The target is a GIY-YIG domain-containing protein from Thermofilaceae, or possibly one domain of it.

Target sequence: MPVLRLVDVTPDTLTLPRKPCVYALLWVRSGKPVPIPRVLAVDPKGILYIASTENLKRRVASNLLKHLQAARQGARTQHRMHAFVIALQYTGMIDKVREDELQLAYKQYPDILTAARVERAVLAAYMKRYGEPPPMNLYLSKKHLLTQPLQPDPELLEALGLPRAT

Starting binder sequence: SDSSRRDILLLLRAIVLAMGFDDPEEVARIRPEVRRAFESNSEDDLERLLERLQRASRRYRRRRRRRR

The two are predicted to dock like this:
Amino acid sequence: MPVLRLVDVTPDTLTLPRKPCVYALLWVRSGKPVPIPRVLAVDPKGILYIASTENLKRRVASNLLKHLQAARQGARTQHRMHAFVIALQYTGMIDKVREDELQLAYKQYPDILTAARVERAVLAAYMKRYGEPPPMNLYLSKKHLLTQPLQPDPELLEALGLPRAT
Amino acid sequence: SDSSRRDILLLLRAIVLAMGFDDPEEVARIRPEVRRAFESNSEDDLERLLERLQRASRRYRRRRRRRR
């Protein structure tokens, strides 16, 4: 599973696929995941956010990076911003997480439907372990996950330190 | 009651996150109480815990403003 520092991703050096992916934003400080306090336990893997996209390069370069830069320069929260950036601003975590502490982990899938089913399986496993979604996934409900098809990817779950289905 | 319990849990999660980076020892101290409230499935226990944490969060934010 590819992992890279978000600050190393630029329009001129961007090697991200223009393909469906599941991705995670990780908090890493001094080479170590930052433990994240959850209500029922501490997440030792530093998982801030989990999502899927039909085009990873576009989502990261055209939305995430641009909106994160704007927010750090004082732009107010807007509904069109990347959900991770909205959540960082709303929770106040934008003042705690440095840009050079963010890492992008991702895995490519054949199509967006597969990526969405894998994403939901990762989120379901996270909720099984911690009783809640990742801290920047503000508006995810357990009911929504249970009514959607899940397609667990054991390699991805293991890499994120999450429980496997069997 | 499921909707009310869910709302209480959402607010608890927000408070624990905010406090957990500023005062991880306090969050660690309350976690057994939070776990017991979750396990008992008692809306009254969760609501009392939420009210305690909301008061603590407000006092913490007020102290931060005064230190300017």
């Amino acid at each position: 599973m590819p992992v890279l520092r978000l600050v190393d991703v630029t329009p001129d050096t961007l090697t991200l696929p223009r393909k469906p992916c599941v991705y995670a934003l990780l908090w890493v400080r001094s080479g170590k995941p930052v433990p994240i306090p959850r209500v029922l336990a501490v997440d030792p893997k530093g998982i801030l956010y989990i999502a899927s996209t039909e085009n990873l390069k576009r989502r990261v370069a055209s939305n995430l990076l641009k909106h994160l830069q704007a927010a750090r320069q004082g732009a107010r929260t807007q509904h069109r911003m990347h959900a991770f950036v909205i959540a960082l601003q709303y929770t106040g975590m934008i003042d705690k997480v440095r840009e050079d502490e963010l890492q992008l982990a991702y895995k490519q899938y054949p199509d967006i439907l597969t990526a969405a089913r894998v994403e939901r399986a990762v989120l379901a496993a996270y909720m099984k372990r911690y009783g809640e979604p990742p801290p920047m996934n503000l508006y995810l409900s357990k009911k929504h996950l249970l009514t959607q098809p899940l397609q667990p990817d054991p390699e991805l779950l293991e890499a994120l330190g999450l429980p496997r289905a069997t | 009651s499921d909707s009310s319990r869910r709302d209480i849990l959402l607010l608890l999660r927000a408070i624990v996150l905010a406090m957990g980076f500023d005062d991880p020892e306090e969050v660690a101290r309350i976690r057994p109480e939070v776990r017991r409230a979750f396990e008992s499935n008692s809306e009254d226990d969760l609501e009392r815990l939420l009210e305690r944490l909301q008061r603590a969060s407000r006092r913490y934010r007020r102290r931060r403003r005064r230190r300017r």

All structures and binding changes described here are computed predictions, not experimental observations.

Let's begin with glutamine in place of the binder's Arg13 and histidine in place of its Arg31. The pair is predicted to hurt binding badly, and the starting design stays. Arg13, in the first helix, forms a salt bridge with target Glu132 and lies against Val39 and Pro133. Arg31, in the second helix, hydrogen-bonds to the backbone of target Arg38 and rests on Leu40 and Ala41. Both replacements give up reach and charge, but the model cannot place this candidate reliably, and either could be responsible.

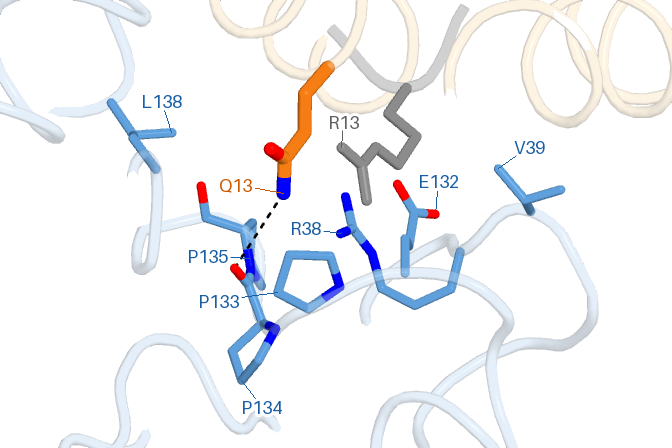
Glutamine at binder position 13 near target Val39, Glu132 and Pro133, with the old side chain gray, the new one orange and target residues blue. The close-ups each come from a single predicted structure, whose polar contacts are dashed; a bond that most other predictions lack is treated as absent in the text.

According to the prediction, the candidate with glutamate in place of Asp22 binds better than the starting design, and it becomes the best design so far. Both acids form a salt bridge with target Lys96. Glutamate's extra methylene may let the charges meet more comfortably. Nearby, binder Leu17 gains contact with target Met93, while contacts with target Val39 and Leu40 thin out elsewhere.

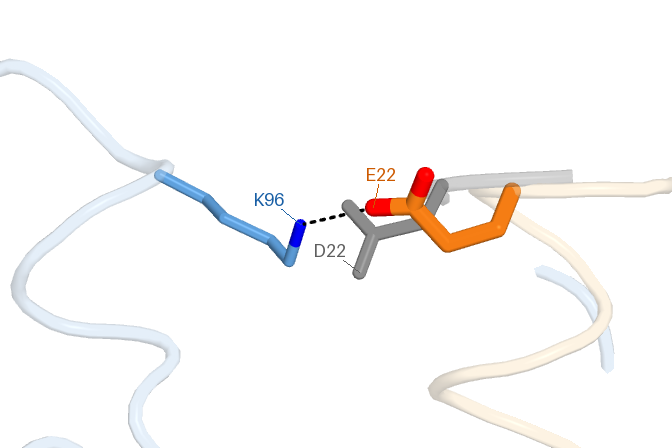
Glutamate at binder position 22 with target Lys96.

Next come tryptophan in place of Leu9 and arginine in place of Glu39. The predicted effect is stronger binding, and both are kept. Leu9 has no lasting contact, whereas the larger indole reaches Val39 in a target loop. Binder position 39 makes no steady contact either way. The new hydrophobic contact is a plausible cause, though the charge reversal is not tested separately and several neighboring contacts shift.

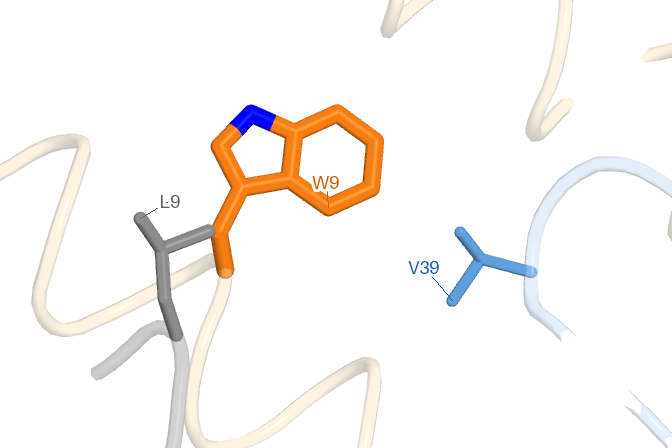
Tryptophan at binder position 9 with target Val39.

Consider isoleucine in place of Arg31. It is predicted to weaken binding sharply, leaving no dependable model of the complex, and is dropped. Isoleucine is hydrophobic, but its side chain cannot donate arginine's hydrogen bond to the backbone of target Arg38. This mutation stands alone, so it suggests that the site needs a long hydrogen-bond donor.

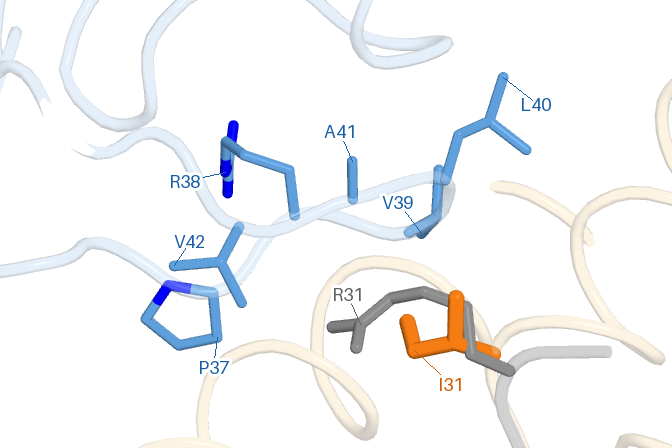
Isoleucine at binder position 31, overlaid on the earlier pose, near target Arg38, Leu40 and Ala41.

According to the prediction, glutamate in place of Val16 with lysine in place of Glu22 binds far worse than the best design so far. Its placement is uncertain, and it is set aside. The first mutation puts a charge where valine nestles against target Arg38 and Val39. The second turns the partner of target Lys96 into a like charge. Either could account for the loss.

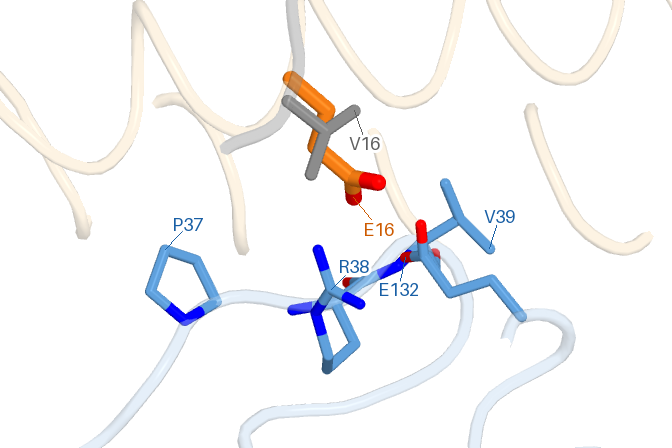
Glutamate at binder position 16, overlaid on the earlier pose, near target Pro37, Arg38 and Val39.

The next candidate has isoleucine in place of Ala14 and leucine in place of Val34. The predicted result is improved binding, and both carry forward. Isoleucine reaches Tyr90 on a target helix, where alanine makes no steady contact, and leucine keeps valine's contact with target Val39. Binder Arg13 also gains a hydrogen bond to the backbone of target Leu138, while binder Leu10 and Leu17 meet target Tyr139 and Met93, respectively. The added bulk may seat the binder more snugly.

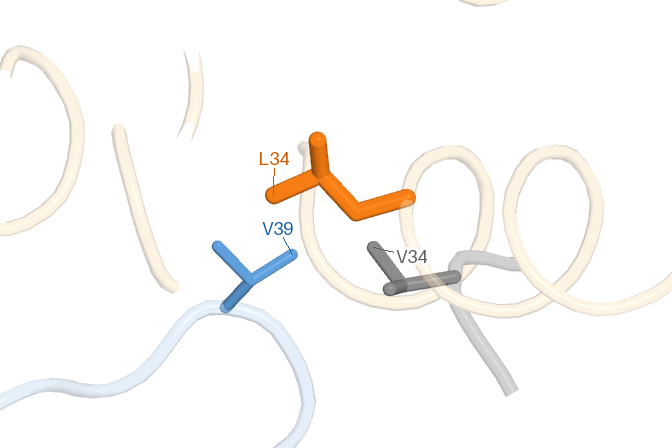
Leucine at binder position 34 with target Val39.

Let's turn to glutamate in place of Arg13 and histidine in place of Leu17. They are expected to hurt binding severely, and neither is kept. No reliable complex emerges. Although Arg13 lies near the target's positive Arg38, reversing its charge would set an acid against target Glu132. Histidine also brings polarity to the spot where leucine meets target Met93 and Pro135.

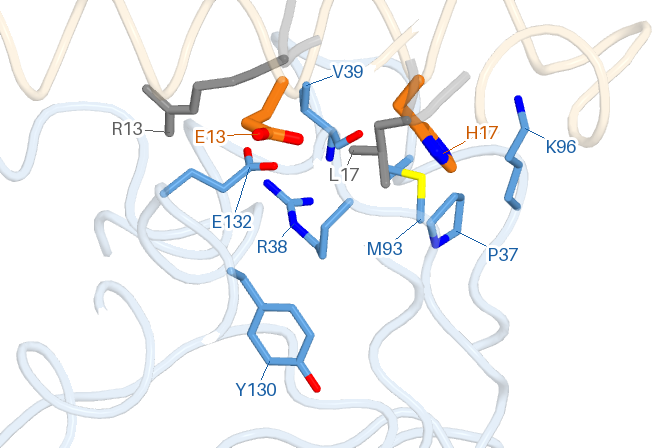
Glutamate 13 and histidine 17 of the binder, overlaid on the earlier pose, near target Arg38, Met93 and Glu132.

According to the prediction, leucine in place of Phe21 binds about as well as the best design so far, which stands. Leucine retains the ring's contacts with target Trp27, Pro37 and Met93 but loses Lys96, and binder Leu17 now touches Pro37 too. This hydrophobic patch apparently does not require an aromatic partner.

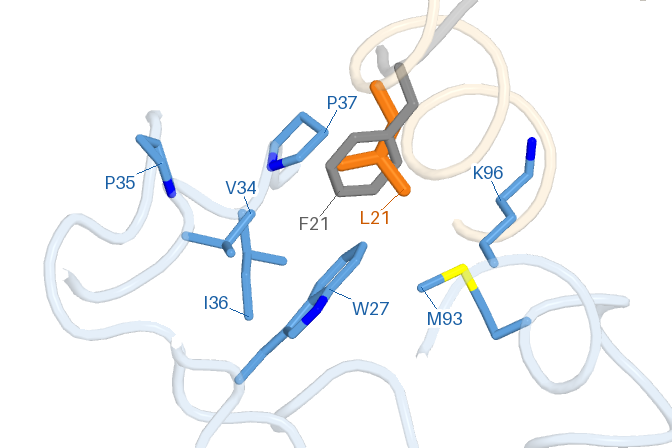
Leucine at binder position 21 with target Trp27, Pro37, Met93 and Lys96.

Now come arginine in place of Leu34 and threonine in place of Phe38. The predicted effect is much weaker binding, with no trustworthy placement, so both are discarded. Leu34 covers target Val39, and Phe38 lies against target Leu40 and Gly131. A charged side chain and a small polar one probably cover these surfaces poorly, though their separate effects are unknown.

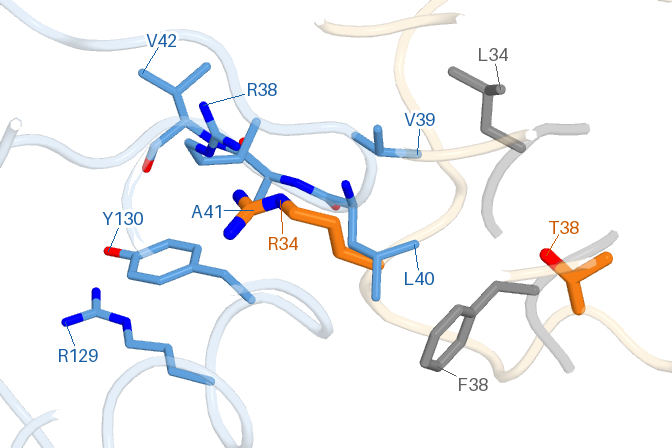
Arginine 34 and threonine 38 of the binder, overlaid on the earlier pose, near target Val39 and Leu40.

Take leucine in place of Arg13 and threonine in place of Val16. They are predicted to impair binding greatly and are not adopted. The model finds no convincing arrangement. Leucine can supply neither the salt bridge to target Glu132 nor the hydrogen bond to target Leu138. Threonine keeps valine's shape but brings a hydroxyl beside target Val39, which may add to the cost.

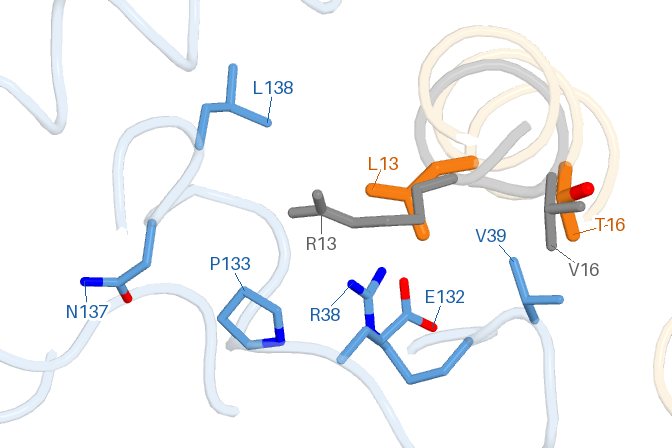
Leucine 13 and threonine 16 of the binder near target Val39, Glu132 and Leu138.

According to the prediction, leucine in place of Ile14 with alanine in place of Arg64 binds much like the best design so far, which is retained. Leucine only grazes target Tyr90, Thr91 and Leu138, so isoleucine's firmer contact with Tyr90 seems dispensable. Position 64, in the binder's third helix, has no steady contact in either form.

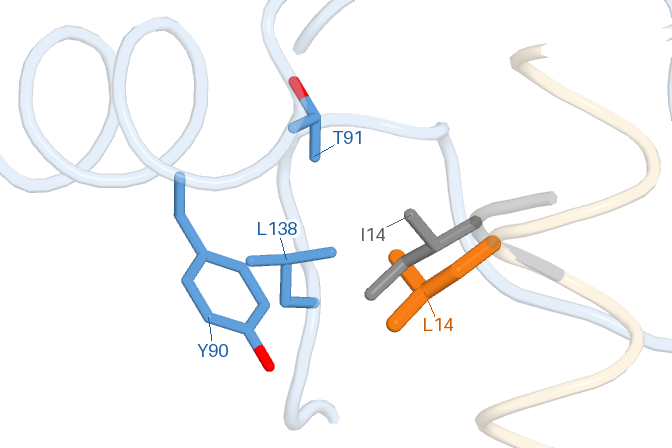
Leucine at binder position 14 with target Tyr90, Thr91 and Leu138.

Another candidate combines lysine in place of Asp2 with leucine in place of Phe21. The predicted result is essentially unchanged binding, and it is not taken up. Binder position 2 forms no lasting contact with either charge. Leucine again fits against target Trp27, Pro37 and Met93, as it does alone.

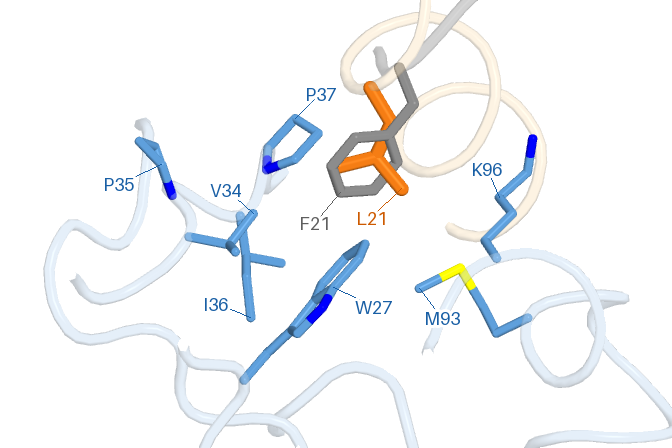
Leucine at binder position 21 among target Trp27, Pro37 and Met93.

Let's look at threonine in place of Leu12 and tryptophan in place of Arg13. Predicted binding falls steeply, and both are dropped. Position 12 only brushes target Val39, before and after. Tryptophan touches target Pro133 and hydrogen-bonds to Glu132, but loses the salt bridge, the Val39 contact and the bond to the Leu138 backbone. Every candidate that replaces Arg13 fares far worse, which points to the arginine, although each carries a second mutation.

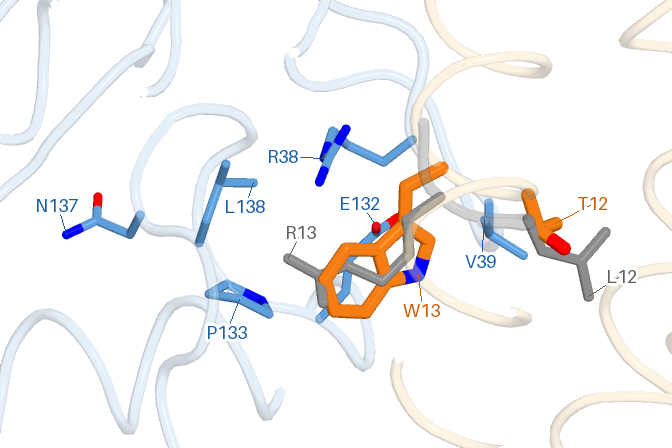
Threonine 12 and tryptophan 13 of the binder near target Val39, Glu132, Pro133 and Leu138.

According to the prediction, phenylalanine in place of Leu10 with asparagine in place of Ile14 binds about the same as the best design so far, which remains. Phenylalanine keeps leucine's contacts with target Leu138 and Tyr139 and adds Tyr90, which asparagine only skims. A gain and a loss may cancel, or both may be minor.

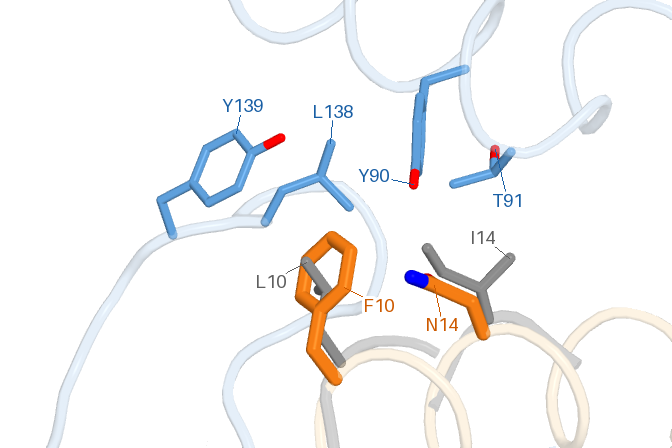
Phenylalanine 10 and asparagine 14 of the binder with target Tyr90, Leu138 and Tyr139.

Next, phenylalanine in place of Leu10 is paired with tryptophan in place of Arg35. The predicted effect is stronger binding, making this the best design so far. Phenylalanine again spans target Tyr90, Leu138 and Tyr139. Tryptophan gives up arginine's hydrogen bond to the backbone of target Leu40 but still rests on that residue. Binder Trp9 now also touches Leu40 and hydrogen-bonds to the backbone of target Gly131, while binder Val16 reaches target Pro37. Broader packing probably helps, but neither mutation can be credited alone.

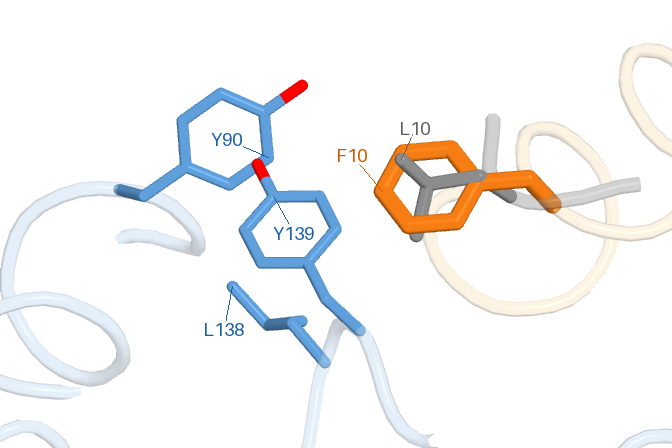
Phenylalanine at binder position 10 with target Tyr90, Leu138 and Tyr139.

Consider tyrosine in place of Leu12 and histidine in place of Arg31. They are predicted to hurt binding badly, leave the binder's placement unresolved, and are discarded. Leu12 has only a glancing contact with target Val39, whereas Arg31 now hydrogen-bonds to the backbones of target Arg38 and Val39. Histidine is probably too short to do the same, consistent with the earlier losses at this position.

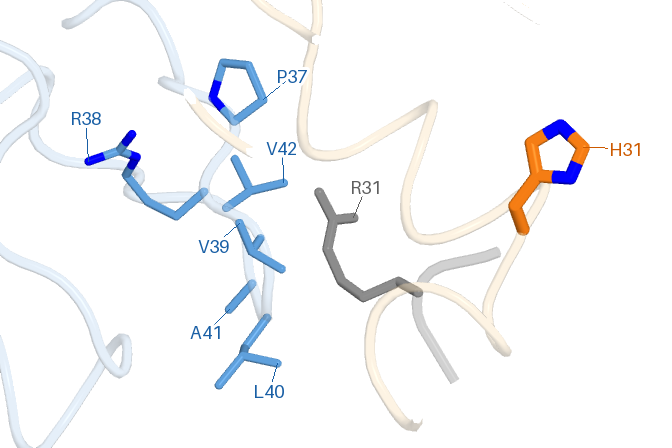
Histidine at binder position 31, overlaid on the earlier pose, near target Arg38, Val39 and Leu40.

According to the prediction, histidine in place of Phe38 with alanine in place of Glu43 binds no differently to speak of, so the best design so far stands. Histidine preserves the contact with target Leu40, suggesting that a more polar ring serves here too. Position 43, in the binder's third helix, has no steady contact either way.

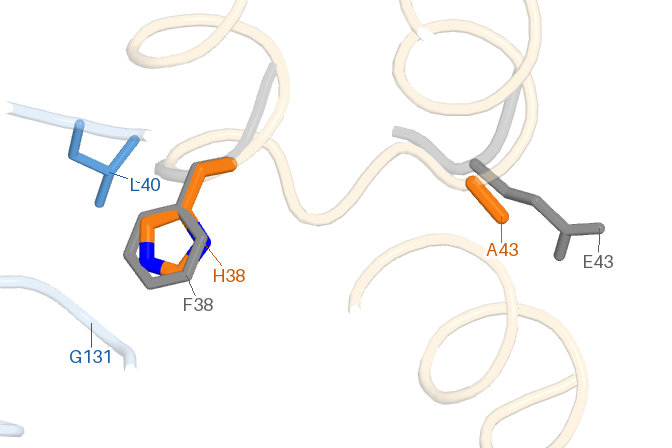
Histidine 38 and alanine 43 of the binder, with target Leu40 and Gly131.

The best design overall carries Trp9, Phe10, Ile14, Glu22, Leu34, Trp35 and Arg39. Its interface is modelled with confidence, and it is predicted to bind far better than the starting design.

Final binder sequence: SDSSRRDIWFLLRIIVLAMGFEDPEEVARIRPELWRAFRSNSEDDLERLLERLQRASRRYRRRRRRRR

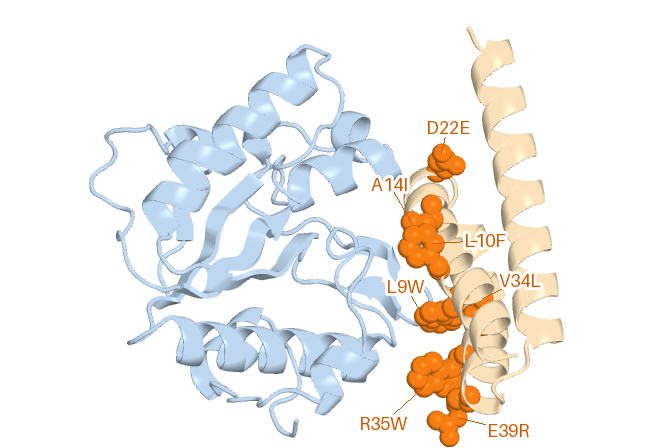
The final complex, with the target pale blue, the binder pale orange and side chains that differ from the start as orange spheres.

The predictions favor two arginines set within a broad hydrophobic face. Binder Arg13 pairs with target Glu132 and bonds to the Leu138 backbone, while binder Arg31 bonds to the backbone of target Arg38 and Val39. Around them, the favored binder has large nonpolar side chains at 9, 34 and 35 over target Val39 and Leu40, and an aromatic at 10 against target Tyr90, Leu138 and Tyr139. Nonpolar residues at binder positions 16, 17 and 21 cover the target from Val39 and Pro37 across to Met93 and Trp27. Glutamate is preferred to aspartate at binder position 22, although its salt bridge with target Lys96 is not among the final design's contacts.

Binder position 14 tolerates some variation, 21 accepts leucine, and 38 accepts histidine. The predictions argue most strongly against replacing either arginine. On the weaker evidence of paired mutations, they also disfavor polar or charged residues at binder positions 16, 17 and 34, lysine at 22 and threonine at 38.